# Nanobody variants against a nucleotidyltransferase domain-containing protein

The target is a nucleotidyltransferase domain-containing protein from Gammaproteobacteria.

Target sequence: MIEQDFIRCKRQLLKLAEADPQINALWLYGSHAKGLAHEYSDLDLAVQFTRHETDVFTRRMRPEMLLIDWQQSLQLGDGQLSVIDLMQAPILLGIEVIQANTLWYCRERGLMMQGVGKIMSRYEIDYLQQEKITAAEGYGR

Starting nanobody (the binder), numbered sequentially along the chain: EVQLVESGGGLVQAGESLRLSCAASGSISSFALTGWYRQPPGKQREGVAAINSRGITLYAESVKGRFAISKANAKNTVYLQMNSLRPEDTAVYYCKVSGVYDDYWGQGTQVTVSS

Computed backbone of the complex, before any changes:
């Protein structure tokens, strides 16, 4: 995605997220967040939804519907945009989003911090292998 | 608060069509996700189709190409057009709205498809 399109998409996405009360937080991750993007790099987004969805069908459909809706609103084609539900992502992908540290939008900070805390706790339990990873010391560094 | 009333169920033969309606009363968030669910006899409730406030639709694979979800905003009503019905579509069909804080369910309407 070229820089002009990226800037336009970011501006529009901030408005779309603010207007949708189902969205609590929006992160950028992947190559654009790392400063490694090129013109064919897709836009990688992670969303925290305002509430947990207990129904499996609805929970699976929320990020898919958001992807289709945002592709149409942003005039993007297939493979130009990726939207994941942060709270349903594999733990290592969730950690990548958090470590990219690029929060574009947040409605309720308390809820956002609880979600990040859950992901960090699961990572510490499941994947902690070295003393340098024993705490969440990577957050501000 | 939201009240949901389903209608349009009944007994039909295989290959026939039915249209279900879900009329909502009360306030619905403009970003609520509305869906149709069904519970076949002796089985768990399963999702069938969903529509968001902008009209984006998604379907379960088992009903793609046969069912169509739509909405009439002026009537605050969501429809499920069910074509080419099969005996395995026999179920109680429920309408659901996923709000920001709460889910709301209708009481269900029976659809029975005989061979």
């Amino acid at each position: 995605m070229i820089e002009q399109d990226f800037i336009r998409c970011k501006r529009q996405l901030l408005k779309l997220a603010e207007a949708d009360p189902q969205i609590n937080a929006l992160w950028l991750y992947g190559s654009h967040a790392k400063g490694l993007a090129h013109e064919y790099s897709d836009l990688d987004l992670a969303v925290q939804f305002t509430r947990h969805e207990t129904d499996v069908f609805t929970r699976r459909m929320r990020p898919e519907m958001l992807l289709i809706d945002w592709q149409q609103s942003l005039q993007l084609g297939d493979g130009q945009l990726s939207v994941i539900d942060l709270m349903q992502a594999p733990i290592l992908l969730g950690i990548e989003v958090i470590q990219a540290n690029t929060l574009w939008y947040c409605r309720e900070r308390g809820l956002m911090m609880q979600g990040v805390g859950k992901i960090m706790s699961r990572y510490e339990i499941d994947y902690l292998q070295q003393e340098k990873i024993t705490a969440a010391e990577g957050y501000g560094r | 608060e939201v009240q949901l009333v389903e209608s349009g169920g009944g007994l039909v033969q295989a290959g026939e069509s039915l249209r279900l309606s879900c009329a909502a009363s009360g306030s619905i968030s403009s970003f609520a996700l509305t869906g149709w669910y069904r519970q076949p006899p002796g089985k768990q409730r399963e999702g069938v189709a969903a529509i968001n406030s902008r009209g984006i639709t998604l379907y379960a694979e088992s009903v793609k190409g046969r069912f169509a979800i739509s909405k009439a905003n002026a009537k605050n009503t969501v429809y499920l057009q069910m074509n080419s019905l099969r005996p395995e579509d026999t179920a109680v069909y429920y309408c659901k709205v996923s709000g920001v804080y709460d889910d709301y369910w209708g009481q269900g309407t029976q659809v029975t498809v005989s061979s």

All structures and binding outcomes below come from computational prediction, and none is an experimental measurement.

## 1. Variant F31Y, I56W

Together, F31Y and I56W reduce predicted binding. In the starting binder, Phe31 of CDR1 rests against target Ala19, Asp20 and Pro21, with a backbone hydrogen bond to Gln22, while Ile56 of CDR2 lies against target Ile68 and Asp69. The variant cannot be placed reliably on the target. Either the added hydroxyl or the much larger indole ring may fit poorly.

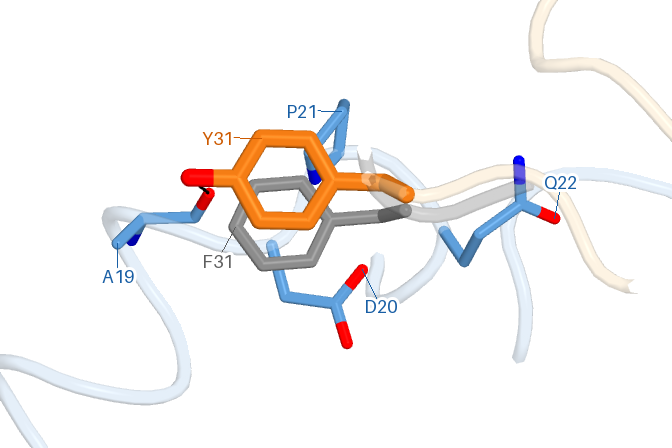
F31Y beside target Ala19, Asp20, Pro21 and Gln22, with the old side chain in gray, the new one in orange and target residues in blue. Each close-up shows one of several predicted models, with close polar atoms joined by dashes; a bond that most other predictions lack is treated as absent in the text.

## 2. Variant Y101L

Y101L leaves predicted binding essentially unchanged. Binder Tyr101, in CDR3, only grazes target Arg51, and leucine does the same. The aromatic ring and its hydroxyl therefore seem to contribute little in this design.

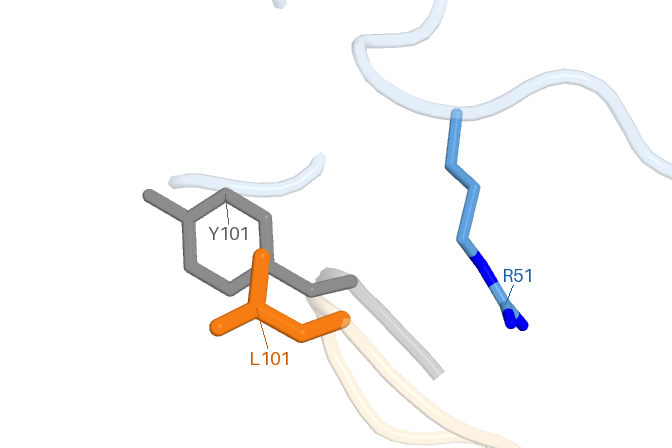
Y101L near target Arg51.

## 3. Variant S29L

With S29L, there is no clear predicted gain or loss. Neither serine nor leucine at this CDR1 position stays in contact with the target, so the added hydrophobic surface has no partner. A backbone hydrogen bond appears between binder Ser98 and target Gln22, without evident benefit.

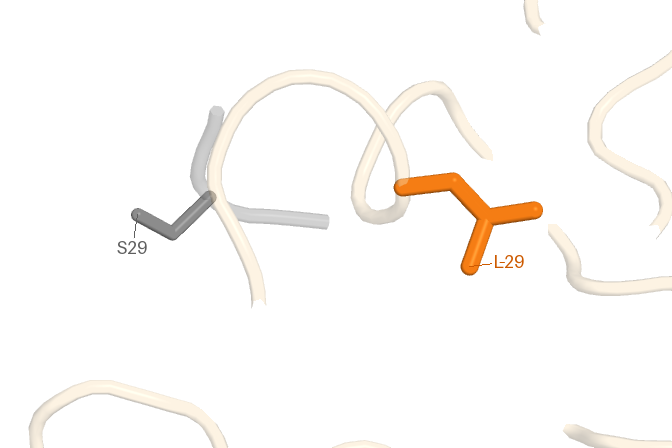
S29L, with the old binder laid onto the new pose and no target residue close enough to draw.

## 4. Variant L58I, V100L

Predicted binding is about the same after L58I and V100L. In CDR2, Ile58 covers target Met61, Glu64 and Met65 just as Leu58 does, suggesting that either aliphatic shape suits this helical surface. In CDR3, Leu100 keeps the contact of Val100 with target Pro21 and adds Gln22, but lacks its backbone hydrogen bond to Arg51. These differences may offset each other. The starting binder remains the best design so far.

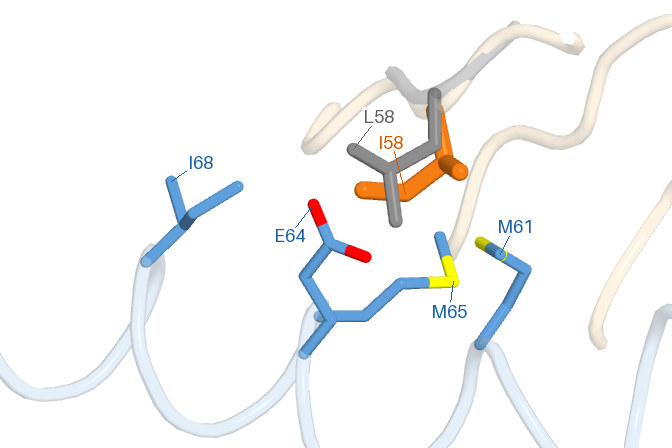
L58I beside target Met61, Glu64, Met65 and Ile68.

## 5. Variant I56L, S98D

The replacements I56L and S98D give a predicted loss. Leucine moves the side-chain branch of binder Ile56, which sits against target Ile68 and Asp69. Binder Ser98, in CDR3, lies at the margin of target Gln22, Arg51, Glu53 and Thr58, so an aspartate there could be repelled by Glu53. No dependable pose emerges, and neither explanation can be singled out.

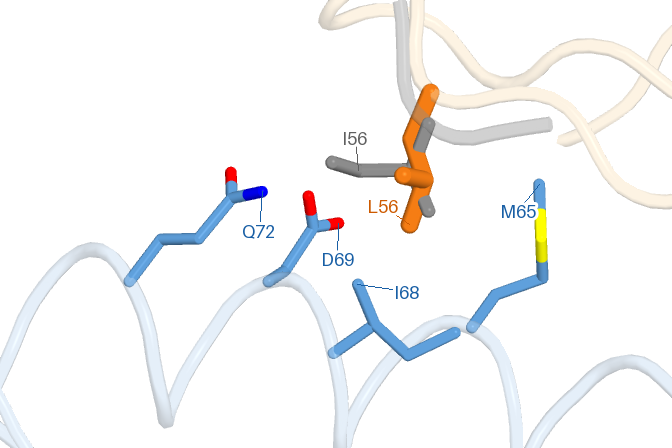
I56L beside target Met65, Ile68, Asp69 and Gln72.

## 6. Variant Y101E, D103W

Y101E combined with D103W lowers predicted binding and leaves the pose uncertain. In CDR3, binder Asp103 forms a salt bridge with target Arg51, although it also lies near the like-charged Glu53. Tryptophan removes both the attraction and the repulsion while adding bulk. Losing the bridge is a plausible cause, and a glutamate in place of the peripheral Tyr101 apparently does not compensate.

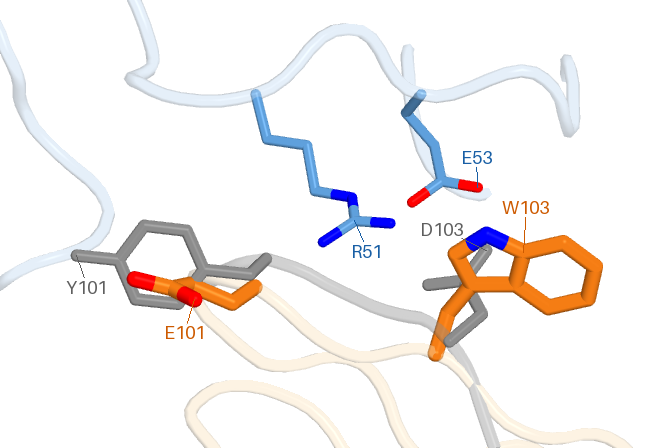
D103W and Y101E near target Arg51 and Glu53.

## 7. Variant A50D

A50D alone produces a large predicted loss. Binder Ala50, in CDR2, makes only slight contact with target Phe57 and Met65, yet the aspartate variant has no reliable pose. The likely reason is that a carboxylate must shed water to enter this nonpolar site and finds no compensating partner. A lightly contacting residue can thus still be tightly constrained.

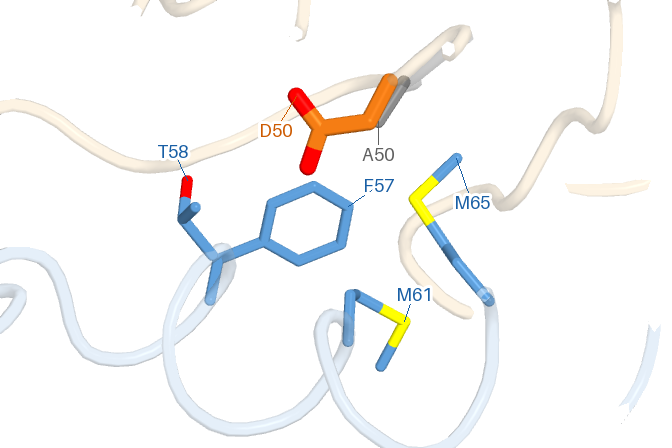
A50D facing target Phe57, Thr58, Met61 and Met65.

## 8. Variant I56L, V100A

Predicted binding falls when I56L is paired with V100A, and the binder's placement becomes uncertain. Alanine trims binder Val100, which touches target Pro21, although the backbone that bonds to Arg51 is chemically unaltered. Leucine again reshapes the side chain facing target Ile68 and Asp69. Both I56L variants show a loss, which casts suspicion on that replacement without isolating it.

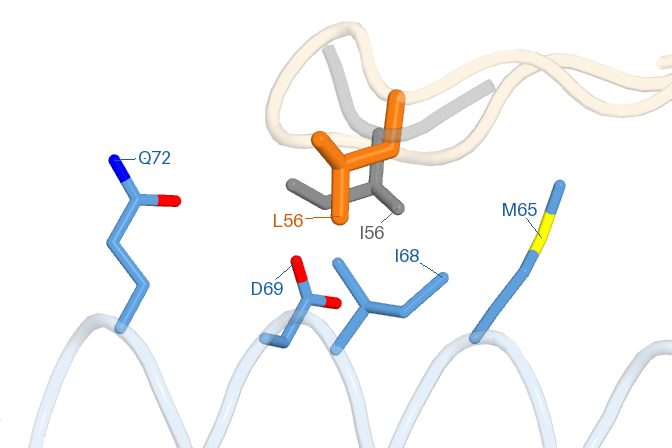
I56L with target Met65, Ile68, Asp69 and Gln72.

## 9. Variant I51Y, L58D

I51Y and L58D, both in CDR2, reduce predicted binding, with no well-defined pose. Binder Leu58 covers target Met61, Glu64 and Met65. Unlike the isoleucine of variant 4, aspartate would bring a negative charge against the methionines and close to Glu64. Binder Ile51 only brushes target Met65, but this position usually points into the nanobody core, where tyrosine could disturb the fold.

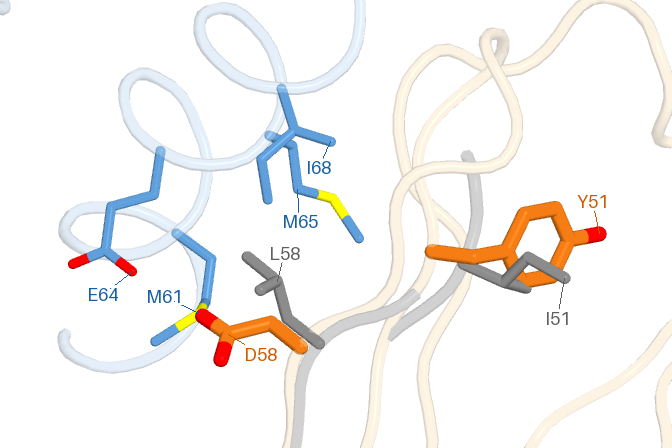
L58D and I51Y, laid onto the earlier design's pose, near target Met61, Glu64, Met65 and Ile68.

## 10. Variant S29I, R54L

After S29I and R54L, predicted binding is sharply reduced and no trustworthy pose is found. Binder Arg54, in CDR2, lies against target Asp69, forms a salt bridge with it and hydrogen-bonds to Ser73. Leucine offers this polar site neither charge nor hydrogen bonds. Because binder position 29 has no stable target contact and tolerates leucine, R54L is the likelier cause.

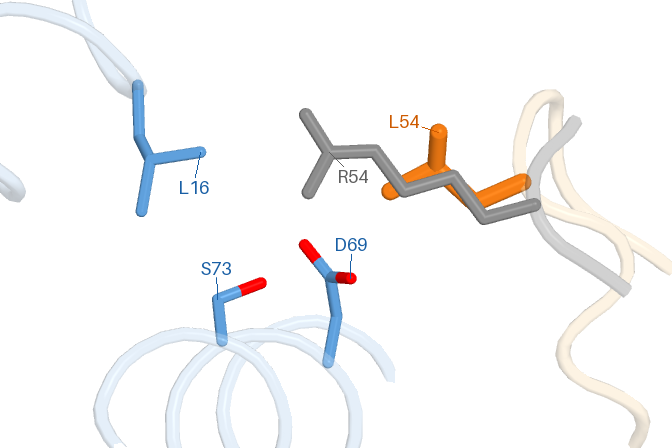
R54L near target Leu16, Asp69 and Ser73.

## 11. Variant L33Y

L33Y yields a predicted gain. In CDR1, binder Leu33 contacts target Met65, whereas Tyr33 lies against Thr58, nearer the start of the same helical stretch. The larger ring may fill the space along this surface more fully. The gain comes despite the loss of the backbone hydrogen bond between binder Val100 and target Arg51. This variant becomes the best design so far.

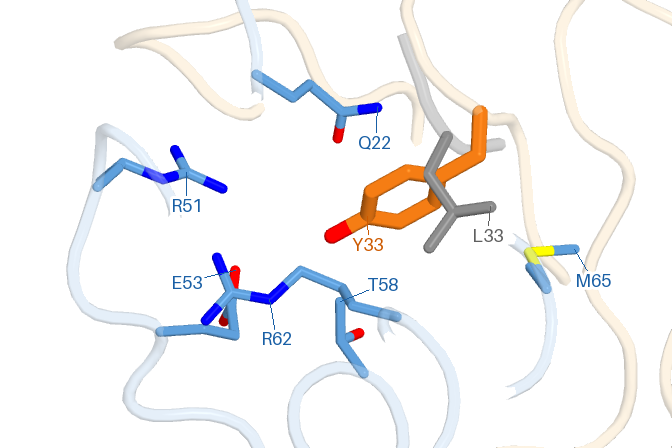
L33Y among target Gln22, Arg51, Glu53, Thr58, Arg62 and Met65.

## 12. Variant N52R, V100I

Adding N52R and V100I to the Tyr33 design causes a large predicted loss. Binder Asn52, in CDR2, sits against target Met65, and a long, charged arginine may not fit there despite the nearby Asp69. Isoleucine only slightly enlarges binder Val100 beside target Pro21, and leucine is tolerated at that position in variant 4. This points toward N52R, although the pose is too uncertain to confirm it.

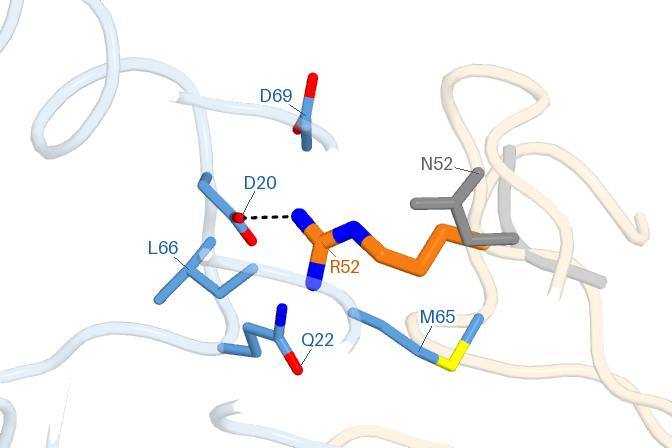
N52R near target Asp20, Gln22, Met65, Leu66 and Asp69.

## 13. Variant I56G, Y101W

For I56G with Y101W, predicted binding is reduced. Glycine gives up the packing of binder Ile56 against target Ile68 and Asp69, leaving only glancing contact with Met65 and Asp69. Binder Trp101 lies more firmly against target Thr50 than tyrosine does, and binder Asn52 gains a hydrogen bond to Asp69. These additions apparently fail to repay the lost hydrophobic contact.

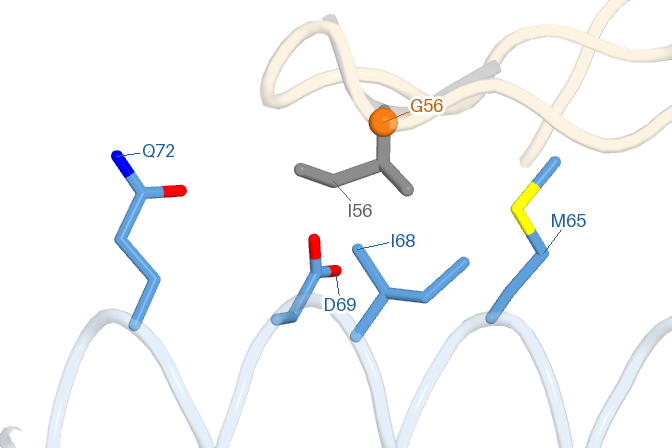
I56G beside target Met65, Ile68, Asp69 and Gln72.

## 14. Variant R54N, K96R

R54N and K96R together improve predicted binding. Binder Asn54 exchanges the arginine's salt bridge with target Asp69 for a hydrogen bond, and binder Asn52 also bonds to Asp69. Taken with variant 10, this suggests that position 54 needs a polar partner for Asp69 but not necessarily a charge.

In CDR3, Arg96 keeps the lysine's salt bridge with target Glu53 and adds a hydrogen bond to Thr58, as its broader guanidinium group permits. Binder Asp103 also no longer sits near Glu53. The contributions of the two replacements cannot be separated, and both join Tyr33 in the best design so far.

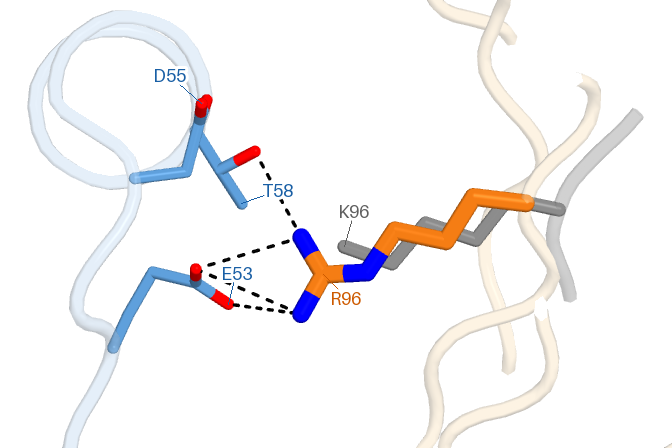
K96R beside target Glu53, Asp55 and Thr58.

## 15. Variant I51F, N52K

A large predicted loss follows I51F and N52K, and the variant has no credible pose. Binder Asn52 now both touches target Met65 and hydrogen-bonds to Asp69, an arrangement that a longer lysine may be unable to keep. Phenylalanine enlarges binder Ile51, which scarcely reaches Met65, and could strain the base of CDR2. Either replacement may be responsible.

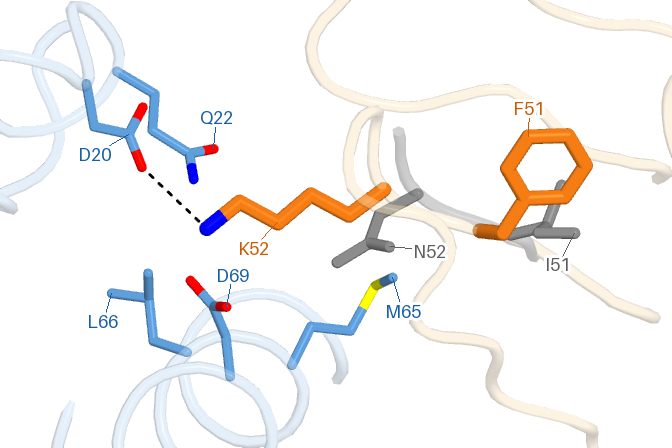
N52K and I51F near target Asp20, Gln22, Met65, Leu66 and Asp69.

## 16. Variant G99N, V100A

With G99N and V100A, predicted binding is improved. Binder Gly99 has little contact with target Arg51, whereas Asn99 forms a backbone hydrogen bond to it, as does binder Tyr101. In the preceding best design, Val100 touches target Pro21, Gln22 and Thr50 and again has a backbone bond to Arg51. Ala100 keeps that packing, and its backbone bonds to Gln22 instead.

The new bonds involve the backbone, suggesting that CDR3 settles better against the target's loops. V100A also appears in the loss of variant 8, so its effect may depend on its partners. Both replacements are carried forward.

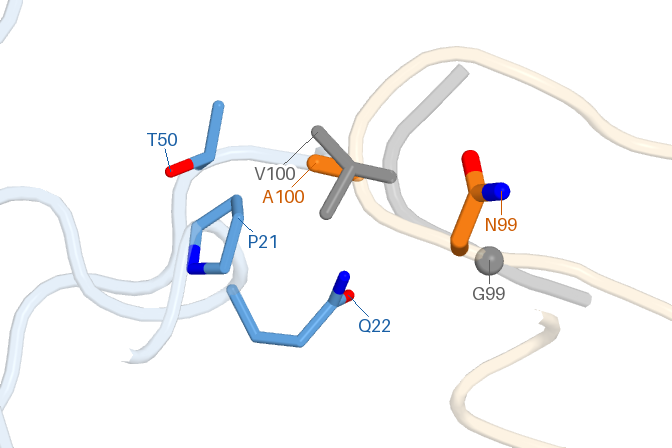
V100A and G99N beside target Pro21, Gln22 and Thr50.

## 17. Variant N52H, A100Y

N52H and A100Y greatly reduce predicted binding. Binder His52 keeps the Met65 contact and Asp69 hydrogen bond of asparagine, and also lies against target Ile68 and Asp69. Binder Tyr100 still touches target Gln22 and hydrogen-bonds to Asp69, but loses alanine's contacts with Pro21 and Thr50 and its backbone bond to Gln22.

Elsewhere, binder Leu58 and Tyr101 reach target Phe57 and Pro21, respectively, while binder Ala32 leaves Gln22 and Tyr33 leaves Arg62 and Met65. The larger rings seem to shift the binder and loosen CDR1.

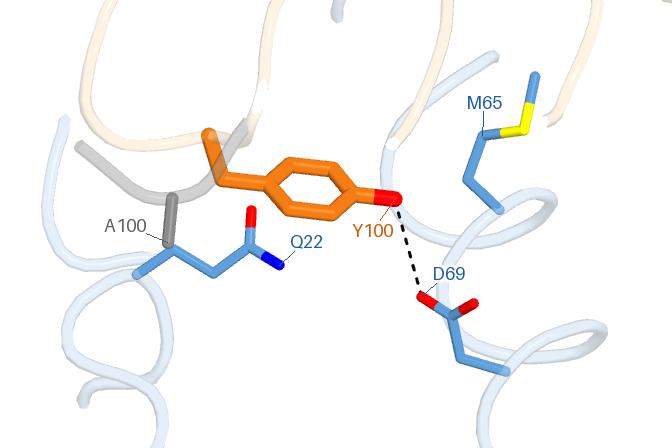
A100Y, with the old binder laid onto the new pose, near target Gln22, Met65 and Asp69.

## Final design and what the target favors

The best design overall is variant 16, carrying L33Y, R54N, K96R, G99N and V100A. Its predicted binding is far better than that of the starting binder, and its interface is modelled with confidence.

Final sequence: EVQLVESGGGLVQAGESLRLSCAASGSISSFAYTGWYRQPPGKQREGVAAINSNGITLYAESVKGRFAISKANAKNTVYLQMNSLRPEDTAVYYCRVSNAYDDYWGQGTQVTVSS

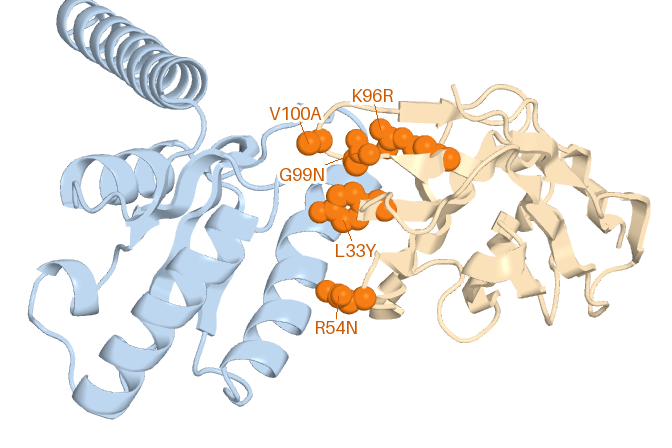
The final complex, with the target in pale blue, the binder in pale orange and side chains that differ from the start as orange spheres.

On the target's helical face, the predictions favor nonpolar packing. Binder Tyr33 spans target Gln22, Met61, Arg62 and Met65, and a small Ala50 fits against Phe57 and Met61. Binder Ile56 covers target Met65 and Ile68, and position 58 accepts leucine or isoleucine over Met61, Glu64 and Met65. Binder framework residue Tyr37 touches target Asp55 and hydrogen-bonds to Thr58.

Around this patch, the predictions favor matched polar groups: asparagines at binder positions 52 and 54 for target Asp69, and arginine at 96 for Glu53. A small residue at binder position 100 fits against target Pro21, Gln22 and Thr50, while residues 99, 101 and 102 form backbone hydrogen bonds with Arg51 and Asp103 lies against it.

The clearest thing to avoid is a negative charge at binder position 50. With less certainty, since the replacements come in pairs, the predictions also disfavor aspartate at 58 or 98, aromatic residues at 51, larger residues at 52, leucine at 54, substitutes for Ile56, and bulky rings at 100 or 103.